The starting design is a 63-residue minibinder whose two helices lie against a largely β-stranded surface of an exosporium glycoprotein BclB-related protein from Bacillota. Structures and outcomes alike are computed rather than measured, with each effect reflecting how a model rates the predicted interface.

Target: MPFASGGPVALVTVLGGLANTGALLGFGSSFPGVTVSAGTITLSPTVSDFAFVAPRAGTITSLAGFFSATIGVTLLSPVQIRLTIYTAPAASNTFTPVGTPLLLTPALGVIAIGTTASGITAENITVAAGDKILLVADSDTLGVSLASTVTGFVSAGIAIS

Starting design: SRRGKREAREIKRQFEISMKVLRARVKEVAKEDPEKAEETEKEIEELREQFDEAIEKLEEEAA

Predicted complex (target, then binder):
């Protein structure tokens, strides 16, 4: 099941992640300016719905991702692109993070146009029919309290069986 | 190119959205920790300067 930003997204982190913005990844689109540090994401008039509705019960068994930079920057300290799966029950607008976040490799420090990072991780996330799945991209400063900005295309896939 | 100009515009739009959100967060931090808020404003300004330079180069290539 594919997710793609469709265009470039900006992933900005300051204060070591206390103030960050990520993006929801859609199906050839993105929703920017999402605050990820609060632990949950609630869909509201200010946050568009980009969720995939699970048409049957199953298990998310894998998450894979790819990043390709569209603007060059030299970061103050290295970061990793992070993809996190969020789910909500059918009747809820509140999404919680689940499973293992995927940190794309390598960590990025000197970024040119076309610099890439990628990865794949195993997951074991049970979903019921009608549950909703969001995929969220942001950056992880690896515990360093320095600001970062990373901009590029993001695509991902999840396996549901 | 037209694709390059549209990409540059979208990148700028996304960055400005992020800046608005981050500055609102910094105002909240300032209520409890003014020194950390000031440090963060400096970090945001440094990022903006780097971004402005990078986007200018991208716009020149797209022209």
């Amino acid at each position: 099941m594919p997710f793609a930003s469709g265009g470039p997204v900006a992933l900005v982190t300051v204060l070591g992640g206390l103030a960050n913005t990520g993006a929801l990844l859609g199906f050839g689109s993105s929703f920017p300016g999402v605050t990820v540090s609060a632990g949950t994401i609630t869909l509201s008039p200010t946050v568009s719905d980009f969720a995939f509705v699970a048409p049957r019960a199953g298990t998310i068994t894998s998450l894979a991702g790819f990043f390709s930079a569209t603007i060059g920057v030299t970061l103050l300290s290295p970061v990793q692109i992070r993809l996190t799966i969020y789910t909500a029950p059918a009747a809820s607008n509140t999404f919680t993070p689940v499973g293992t976040p995927l940190l794309l490799t390598p960590a990025l420090g000197v970024i040119a146009i076309g610099t890439t990072a990628s990865g794949i991780t195993a997951e074991n996330i049970t979903v019921a029919a009608g549950d909703k799945i969001l995929l969220v991209a942001d950056s992880d400063t690896l515990g360093v309290s320095l600001a970062s900005t990373v901009t590029g295309f993001v695509s991902a896939g999840i396996a549901i069986s | 190119s037209r694709r390059g100009k549209r990409e540059a515009r979208e990148i700028k739009r996304q960055f400005e959205i992020s800046m608005k959100v981050l500055r609102a967060r910094v105002k909240e931090v300032a209520k409890e920790d003014p020194e950390k808020a000031e440090e963060t404003e400096k970090e945001i300004e440094e990022l903006r300067e780097q971004f402005d330079e990078a986007i200018e180069k991208l716009e020149e290539e797209a022209a």

Helix 1 runs from the target's Pro8 across its Val12, Pro32 and Thr21 to its Ala19, with binder Gln14 and Ser18 supplying hydrogen bonds. Helix 2 covers the target's Val14 and Leu15, the strand from Ala147 to Thr149, and Ile71 in a loop. Substitutions are always in the binder. Each mutant is made from and compared with the working design, meaning the best so far, which at first is the starting design.

The first mutant changes glutamate 43 to leucine and scores level with the working design. The glutamate rests on the target's Ala147, whereas leucine turns to the target's Leu15 and Leu146. These nonpolar partners suit it, but the exchange brings no net gain, and the glutamate stays.

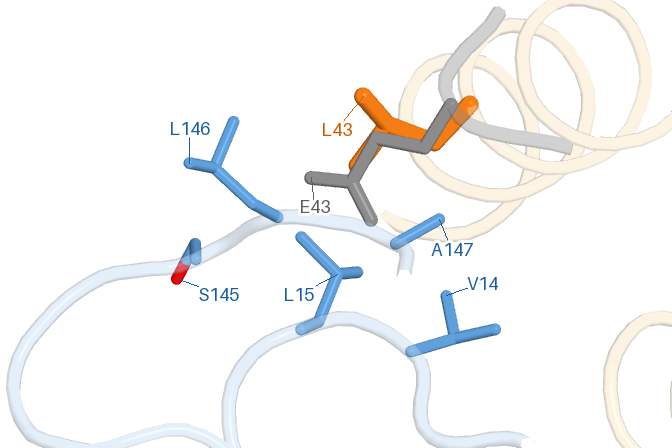
Glutamate 43 to leucine near the target's Leu15, Leu146 and Ala147, with the old side chain gray, the new one orange and target residues blue. Each close-up shows one of several predicted models, with close polar atoms joined by dashes; the text counts only contacts that most of the models share.

Changing arginine 25 to leucine and threonine 40 to tyrosine gives a mutant that scores below the working design. Originally the arginine lies against the target's Ala19, and the threonine against its Val14 and Leu15. The mutant cannot be placed reliably. A tyrosine ring may be too bulky here, though either substitution could be responsible.

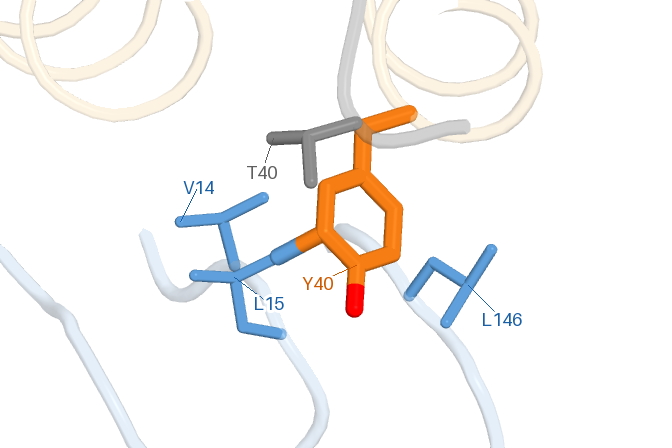
Threonine 40 to tyrosine, with the target's Val14, Leu15 and Leu146.

With isoleucine 11 to valine and glutamine 14 to isoleucine, the mutant scores about the same. Val11 keeps the target's Pro8 and Thr151 and adds its Ile71. Ile14 gives up hydrogen bonds to the target's Ser30 and the backbone of its Pro8 and Ala10, lying instead along Pro8 to Ala10 and against Pro32. Nonpolar contact may offset the lost bonds. Neither substitution is kept.

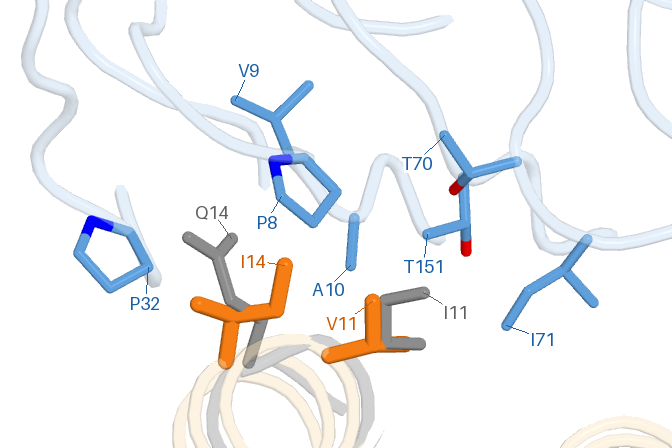
Glutamine 14 to isoleucine and isoleucine 11 to valine, with the target's Pro8, Val9, Ala10, Pro32, Ile71 and Thr151.

Valine 29 to isoleucine, paired with leucine 58 to phenylalanine, also ties with the working design. Position 29 only grazes the target's Leu15 either way. Leu58 brushes the target's Thr70 and Ile113, and the phenylalanine brushes just Thr70. The extra bulk finds little to hold at these edges and is not retained.

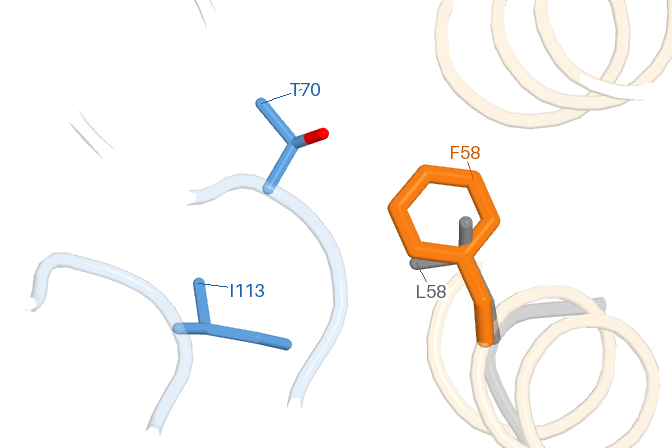
Leucine 58 to phenylalanine, with the target's Thr70 and Ile113.

The next mutant combines glutamate 7 to leucine, glutamine 14 to glutamate and glutamine 50 to lysine, and scores roughly even. Beforehand, Glu7 skims the target's Pro8 and Phe153, Gln50 skims its Val73 and Thr74, and Gln14 makes its hydrogen bonds. The mutant's placement is uncertain, so contacts cannot explain the tie. The working design stands.

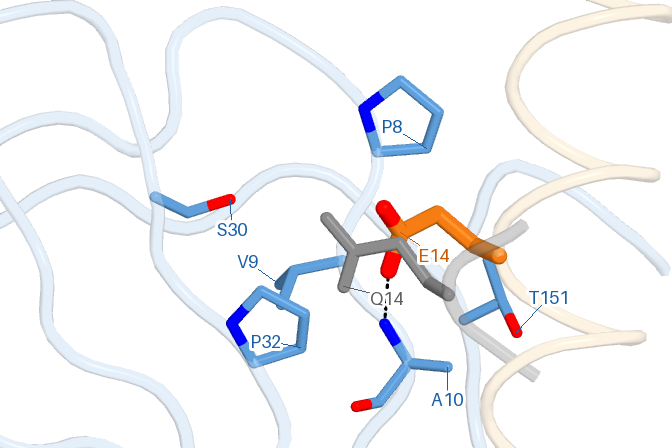
Glutamine 14 to glutamate, with the target's Pro8, Ala10, Ser30 and Pro32.

Lysine 36 to methionine with alanine 54 to valine scores no differently. Methionine meets the target's Leu15, as the lysine's hydrocarbon stem does, and valine meets the target's Ile71, as the alanine does. More hydrophobic side chains reach no new partners, and both are set aside.

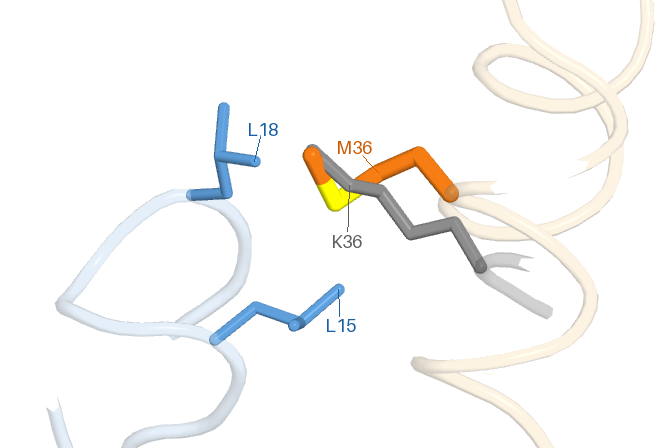
Lysine 36 to methionine, with the target's Leu15 and Leu18.

A mutant carrying glutamate 10 to arginine and serine 18 to threonine scores below the working design. Glu10 normally touches the target's Pro8, while Ser18 nestles against its Val12 and hydrogen-bonds to its Thr21. No dependable pose emerges for the mutant. Threonine's extra methyl group might crowd the strands, but the charge reversal could also be the cause.

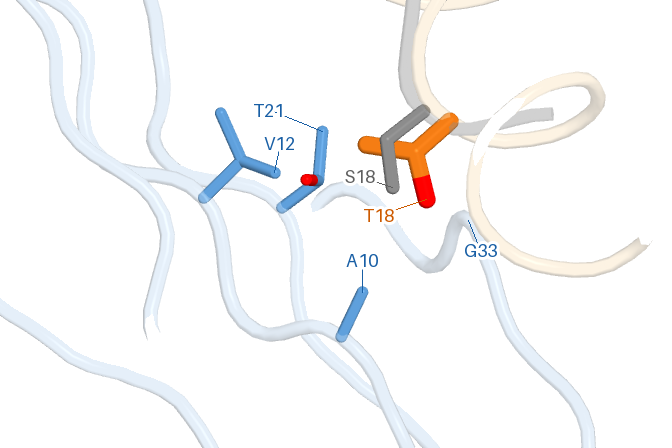
Serine 18 to threonine, with the target's Ala10, Val12, Thr21 and Gly33.

On its own, glutamate 7 to phenylalanine scores on a par with the working design. The ring settles against the target's Pro8 and Phe153, which the glutamate hardly reaches. Proline and aromatic rings are natural partners, yet this added contact is not enough to earn the substitution a place.

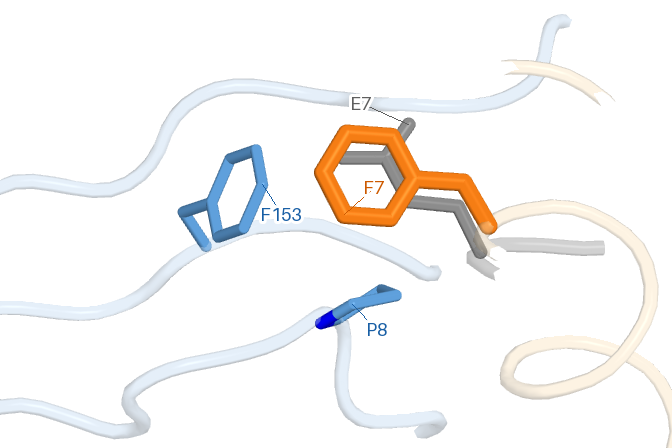
Glutamate 7 to phenylalanine, with the target's Pro8 and Phe153.

Alanine 54 to methionine likewise scores level. The longer side chain extends beyond the target's Ile71 to its Val73 and Thr149. Elsewhere, binder Leu58 gains the target's Ile71, but binder Glu10 and Lys36 lose their partners, so gains and losses may cancel. Alanine remains.

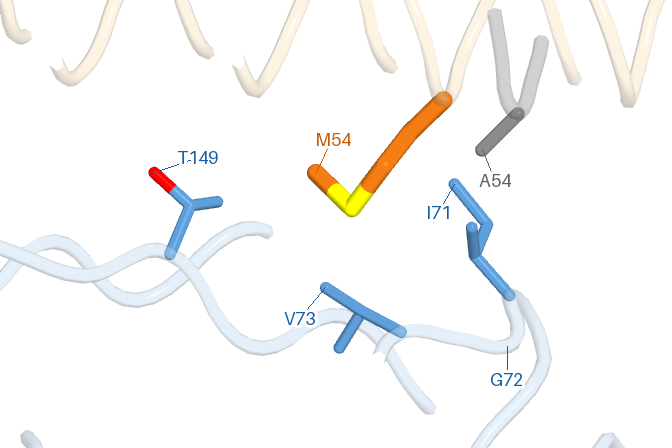
Alanine 54 to methionine, with the target's Ile71, Val73 and Thr149.

Lysine 20 to arginine together with leucine 22 to threonine scores above the working design. Neither residue at position 20 has a steady target contact. Leu22 spreads over the target's Val12, Val14 and Ala19 to Thr21, whereas the threonine keeps the two valines and hydrogen-bonds to the target's Thr21. Binder Ser18 also gains a bond to the backbone of the target's Ala10. A smaller, partly polar residue may seat the helix better, although it is not tested alone. Both substitutions are carried forward.

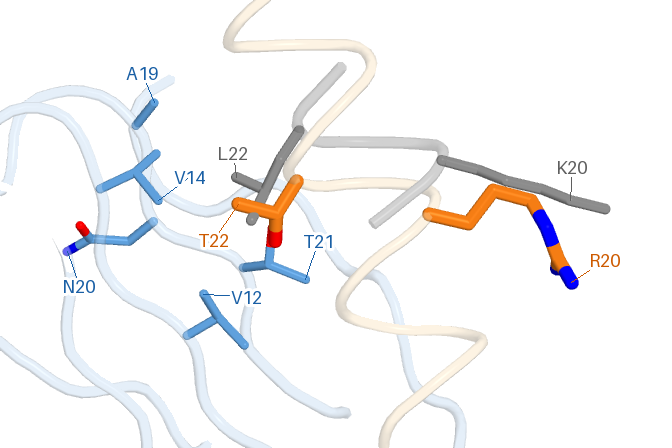
Leucine 22 to threonine and lysine 20 to arginine, with the target's Val12, Val14, Ala19, Asn20 and Thr21.

When serine 18 goes to arginine, the mutant scores far below the new working design. The serine sits directly against the target's Ala10, bonded to its backbone. The arginine mutant has no trustworthy pose, and the likely reason is that so long a charged side chain cannot fit between helix and strand.

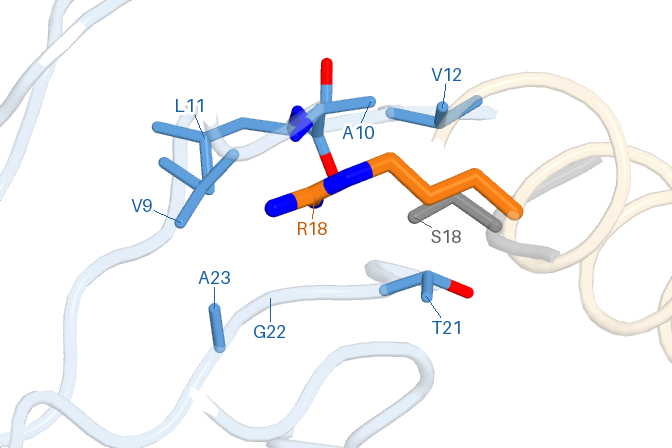
Serine 18 to arginine, laid onto the earlier design's pose, with the target's Val9 to Val12 and Thr21 to Ala23.

Threonine 40 to isoleucine scores below the working design. The threonine now contacts the target's Val14, Leu15 and Leu146, but isoleucine retains only Leu15, and binder Val26 also loses the target's Val14. Despite the hydrophobic surroundings, the larger side chain seems to prop the binder away.

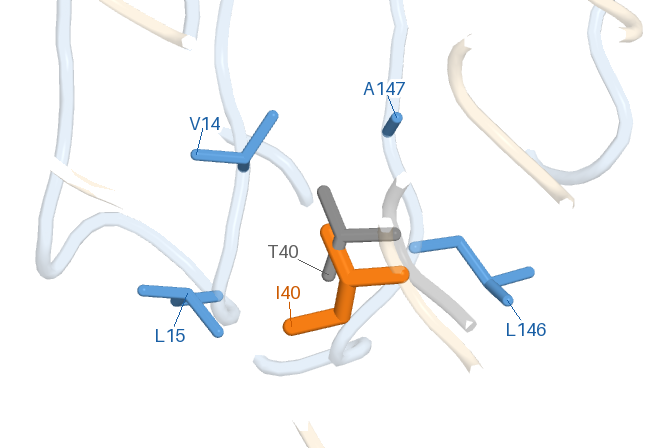
Threonine 40 to isoleucine, with the target's Val14, Leu15, Leu146 and Ala147.

The pairing of isoleucine 11 to methionine and leucine 47 to alanine scores lower than the working design. Ile11 sits among the target's Pro8, Thr70 and Ile71, and Leu47 covers its Ala147 to Thr149. The mutant's position is unresolved. Alanine probably gives up strand coverage and methionine is more flexible than isoleucine, but their effects cannot be separated.

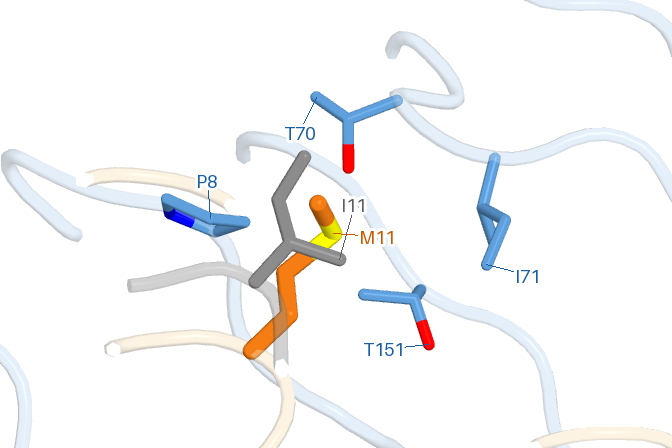
Isoleucine 11 to methionine, with the target's Pro8, Thr70, Ile71 and Thr151.

Valine 21 to threonine and arginine 25 to glutamate together score above the working design. Threonine, similar in shape to valine, preserves contact with the target's Thr21 and Gly33 and adds a hydrogen bond to the Gly33 backbone. Glutamate keeps the target's Ala19 and bonds to its Thr21 and Thr35. This patch offers hydroxyls and exposed backbone, which plausibly reward matching polar groups. Both substitutions join the working design.

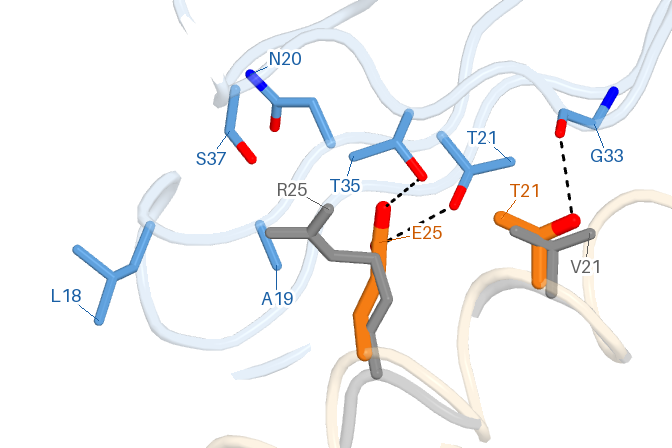
Arginine 25 to glutamate and valine 21 to threonine, with the target's Ala19, Thr21, Gly33, Thr35 and Ser37.

Threonine 40 to glycine scores above the working design and is adopted. Glycine scarcely touches the target's Val14 and Leu15, so the benefit appears indirect. Binder Phe15 reaches the target's Thr149, binder Glu25 bonds to the backbone of its Asn20, and binder Glu43 meets its Val14 while losing backbone bonds to Leu146 and Ala147. Glycine usually destabilizes helices, but here the freed space may let the binder settle, consistent with the lower scores of the isoleucine and tyrosine mutants.

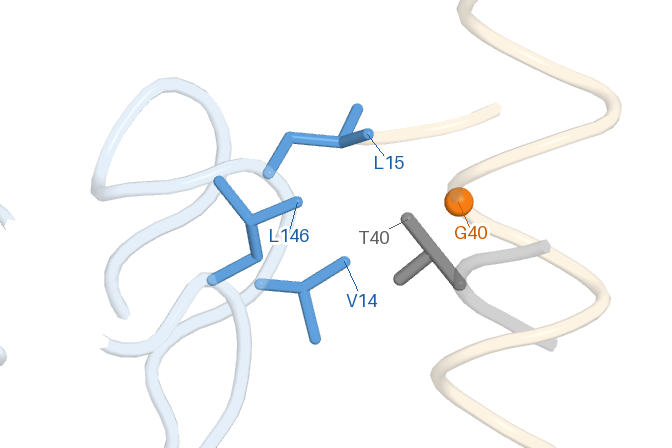
Threonine 40 to glycine, with the target's Val14, Leu15 and Leu146.

Returning threonine 21 to valine and glutamate 25 to arginine scores below the working design. Valine cannot keep the bond to the backbone of the target's Gly33. Arginine bonds to the target's Ser37 and Leu18 backbone, but forfeits the glutamate's bonds to the target's Asn20, Thr21 and Thr35. This supports keeping the threonine and glutamate as a pair, without showing which matters more.

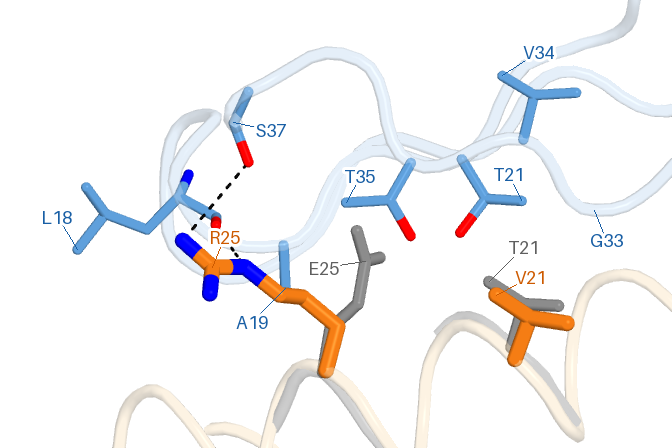
Glutamate 25 to arginine and threonine 21 to valine, with the target's Leu18, Ala19, Thr21, Gly33, Thr35 and Ser37.

Shortening glutamate 39 to aspartate leaves the mutant scoring about even. The glutamate leans on the target's Leu15, which aspartate only just reaches, so this contact appears to matter little. The working design keeps glutamate.

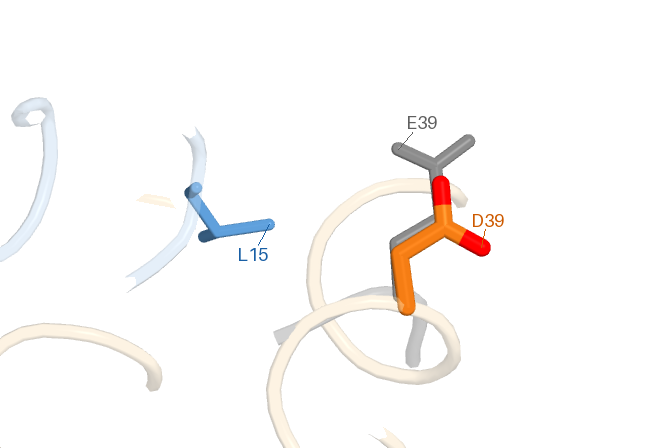
Glutamate 39 to aspartate, with the target's Leu15.

Leucine 47 to threonine with glutamine 50 to leucine scores much the same as the working design. Position 47 shifts from the target's Ala147 and Ser148 to its Thr149, while position 50 touches the target's Val73 either way. The strand seems to tolerate a smaller partner in this combination, but neither substitution is adopted.

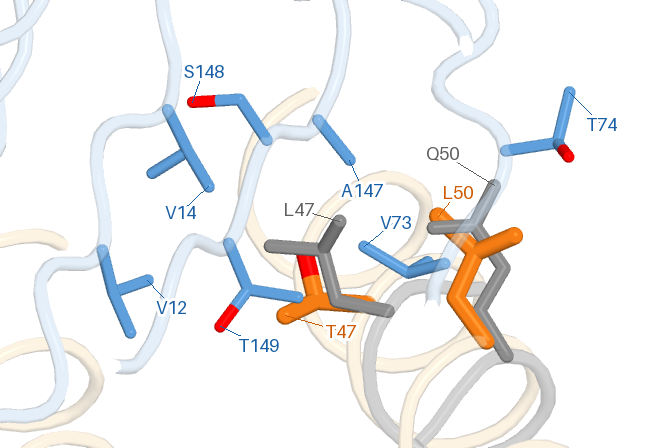
Leucine 47 to threonine and glutamine 50 to leucine, with the target's Val73 and Ala147 to Thr149.

Glutamate 7 to leucine, glutamine 14 to valine and glutamate 46 to isoleucine jointly score above the working design, and all are kept. Leu7 engages the target's Pro8 and Phe153, where the glutamate has no steady contact. Gln14 by now only touches the target's Pro8 and Pro32, and valine adds its Val9 and Ala10. Position 46 has no consistent partner before or after. Fuller nonpolar coverage is a plausible explanation, but earlier mutants with Leu7, Phe7 or Ile14 merely tie, so no single substitution can claim the gain.

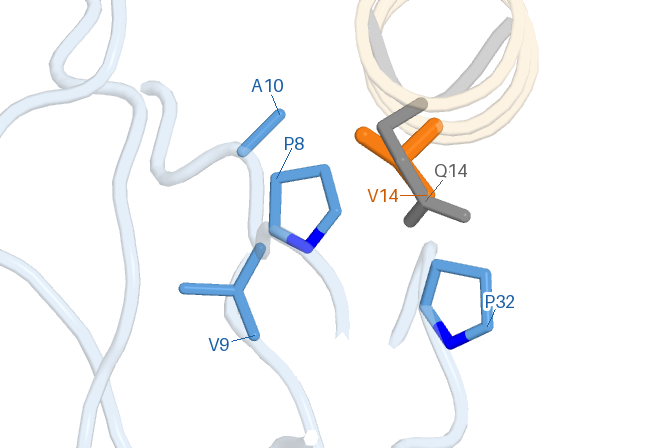
Glutamine 14 to valine, with the target's Pro8, Val9, Ala10 and Pro32.

This last mutant is the best overall, with a confidently predicted interface, and it scores far above the starting design. It differs from the start at Leu7, Val14, Arg20, Thr21, Thr22, Glu25, Gly40 and Ile46.

Final design: SRRGKRLAREIKRVFEISMRTTRAEVKEVAKEDPEKAEEGEKEIEILREQFDEAIEKLEEEAA

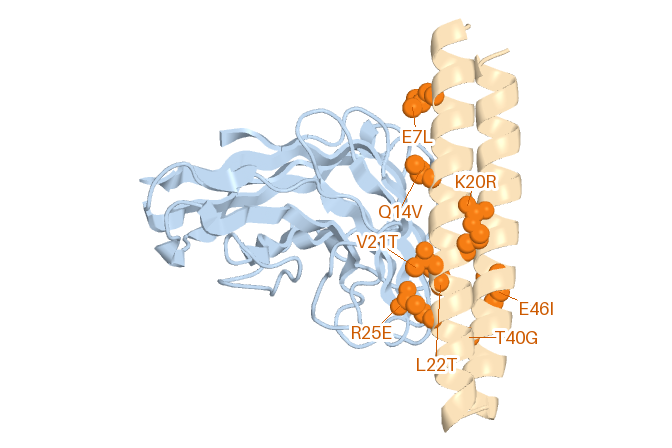
The whole final complex, with the target pale blue, the binder pale orange and the side chains that differ from the start as orange spheres.

Against this target, the predictions favor a first helix that is nonpolar at one end and offers precisely placed polar groups further along. Binder Leu7, Ile11 and Val14 cover the patch around the target's Pro8. Binder position 18 does best as a small serine that bonds to the backbone of the target's Ala10. Threonines at binder positions 21 and 22, with glutamate at 25, supply hydrogen bonds around the target's Thr21, Gly33 and Ser37.

On the second helix, the predictions favor glycine at position 40, leaving room for the target's Val14 and Leu15 beside binder Glu43. Binder Leu47 covers the target's Ala147 and Ser148, while binder Phe51, Ala54 and Ile55 surround its Ile71. The things to avoid are bulk at positions 18 and 40 and the valine and arginine pairing at 21 and 25. Extra hydrophobicity at 29, 36, 43, 54 or 58 brings no predicted gain in the mutants tried, which suggests that close fit and matched hydrogen bonds matter more than added nonpolar surface alone.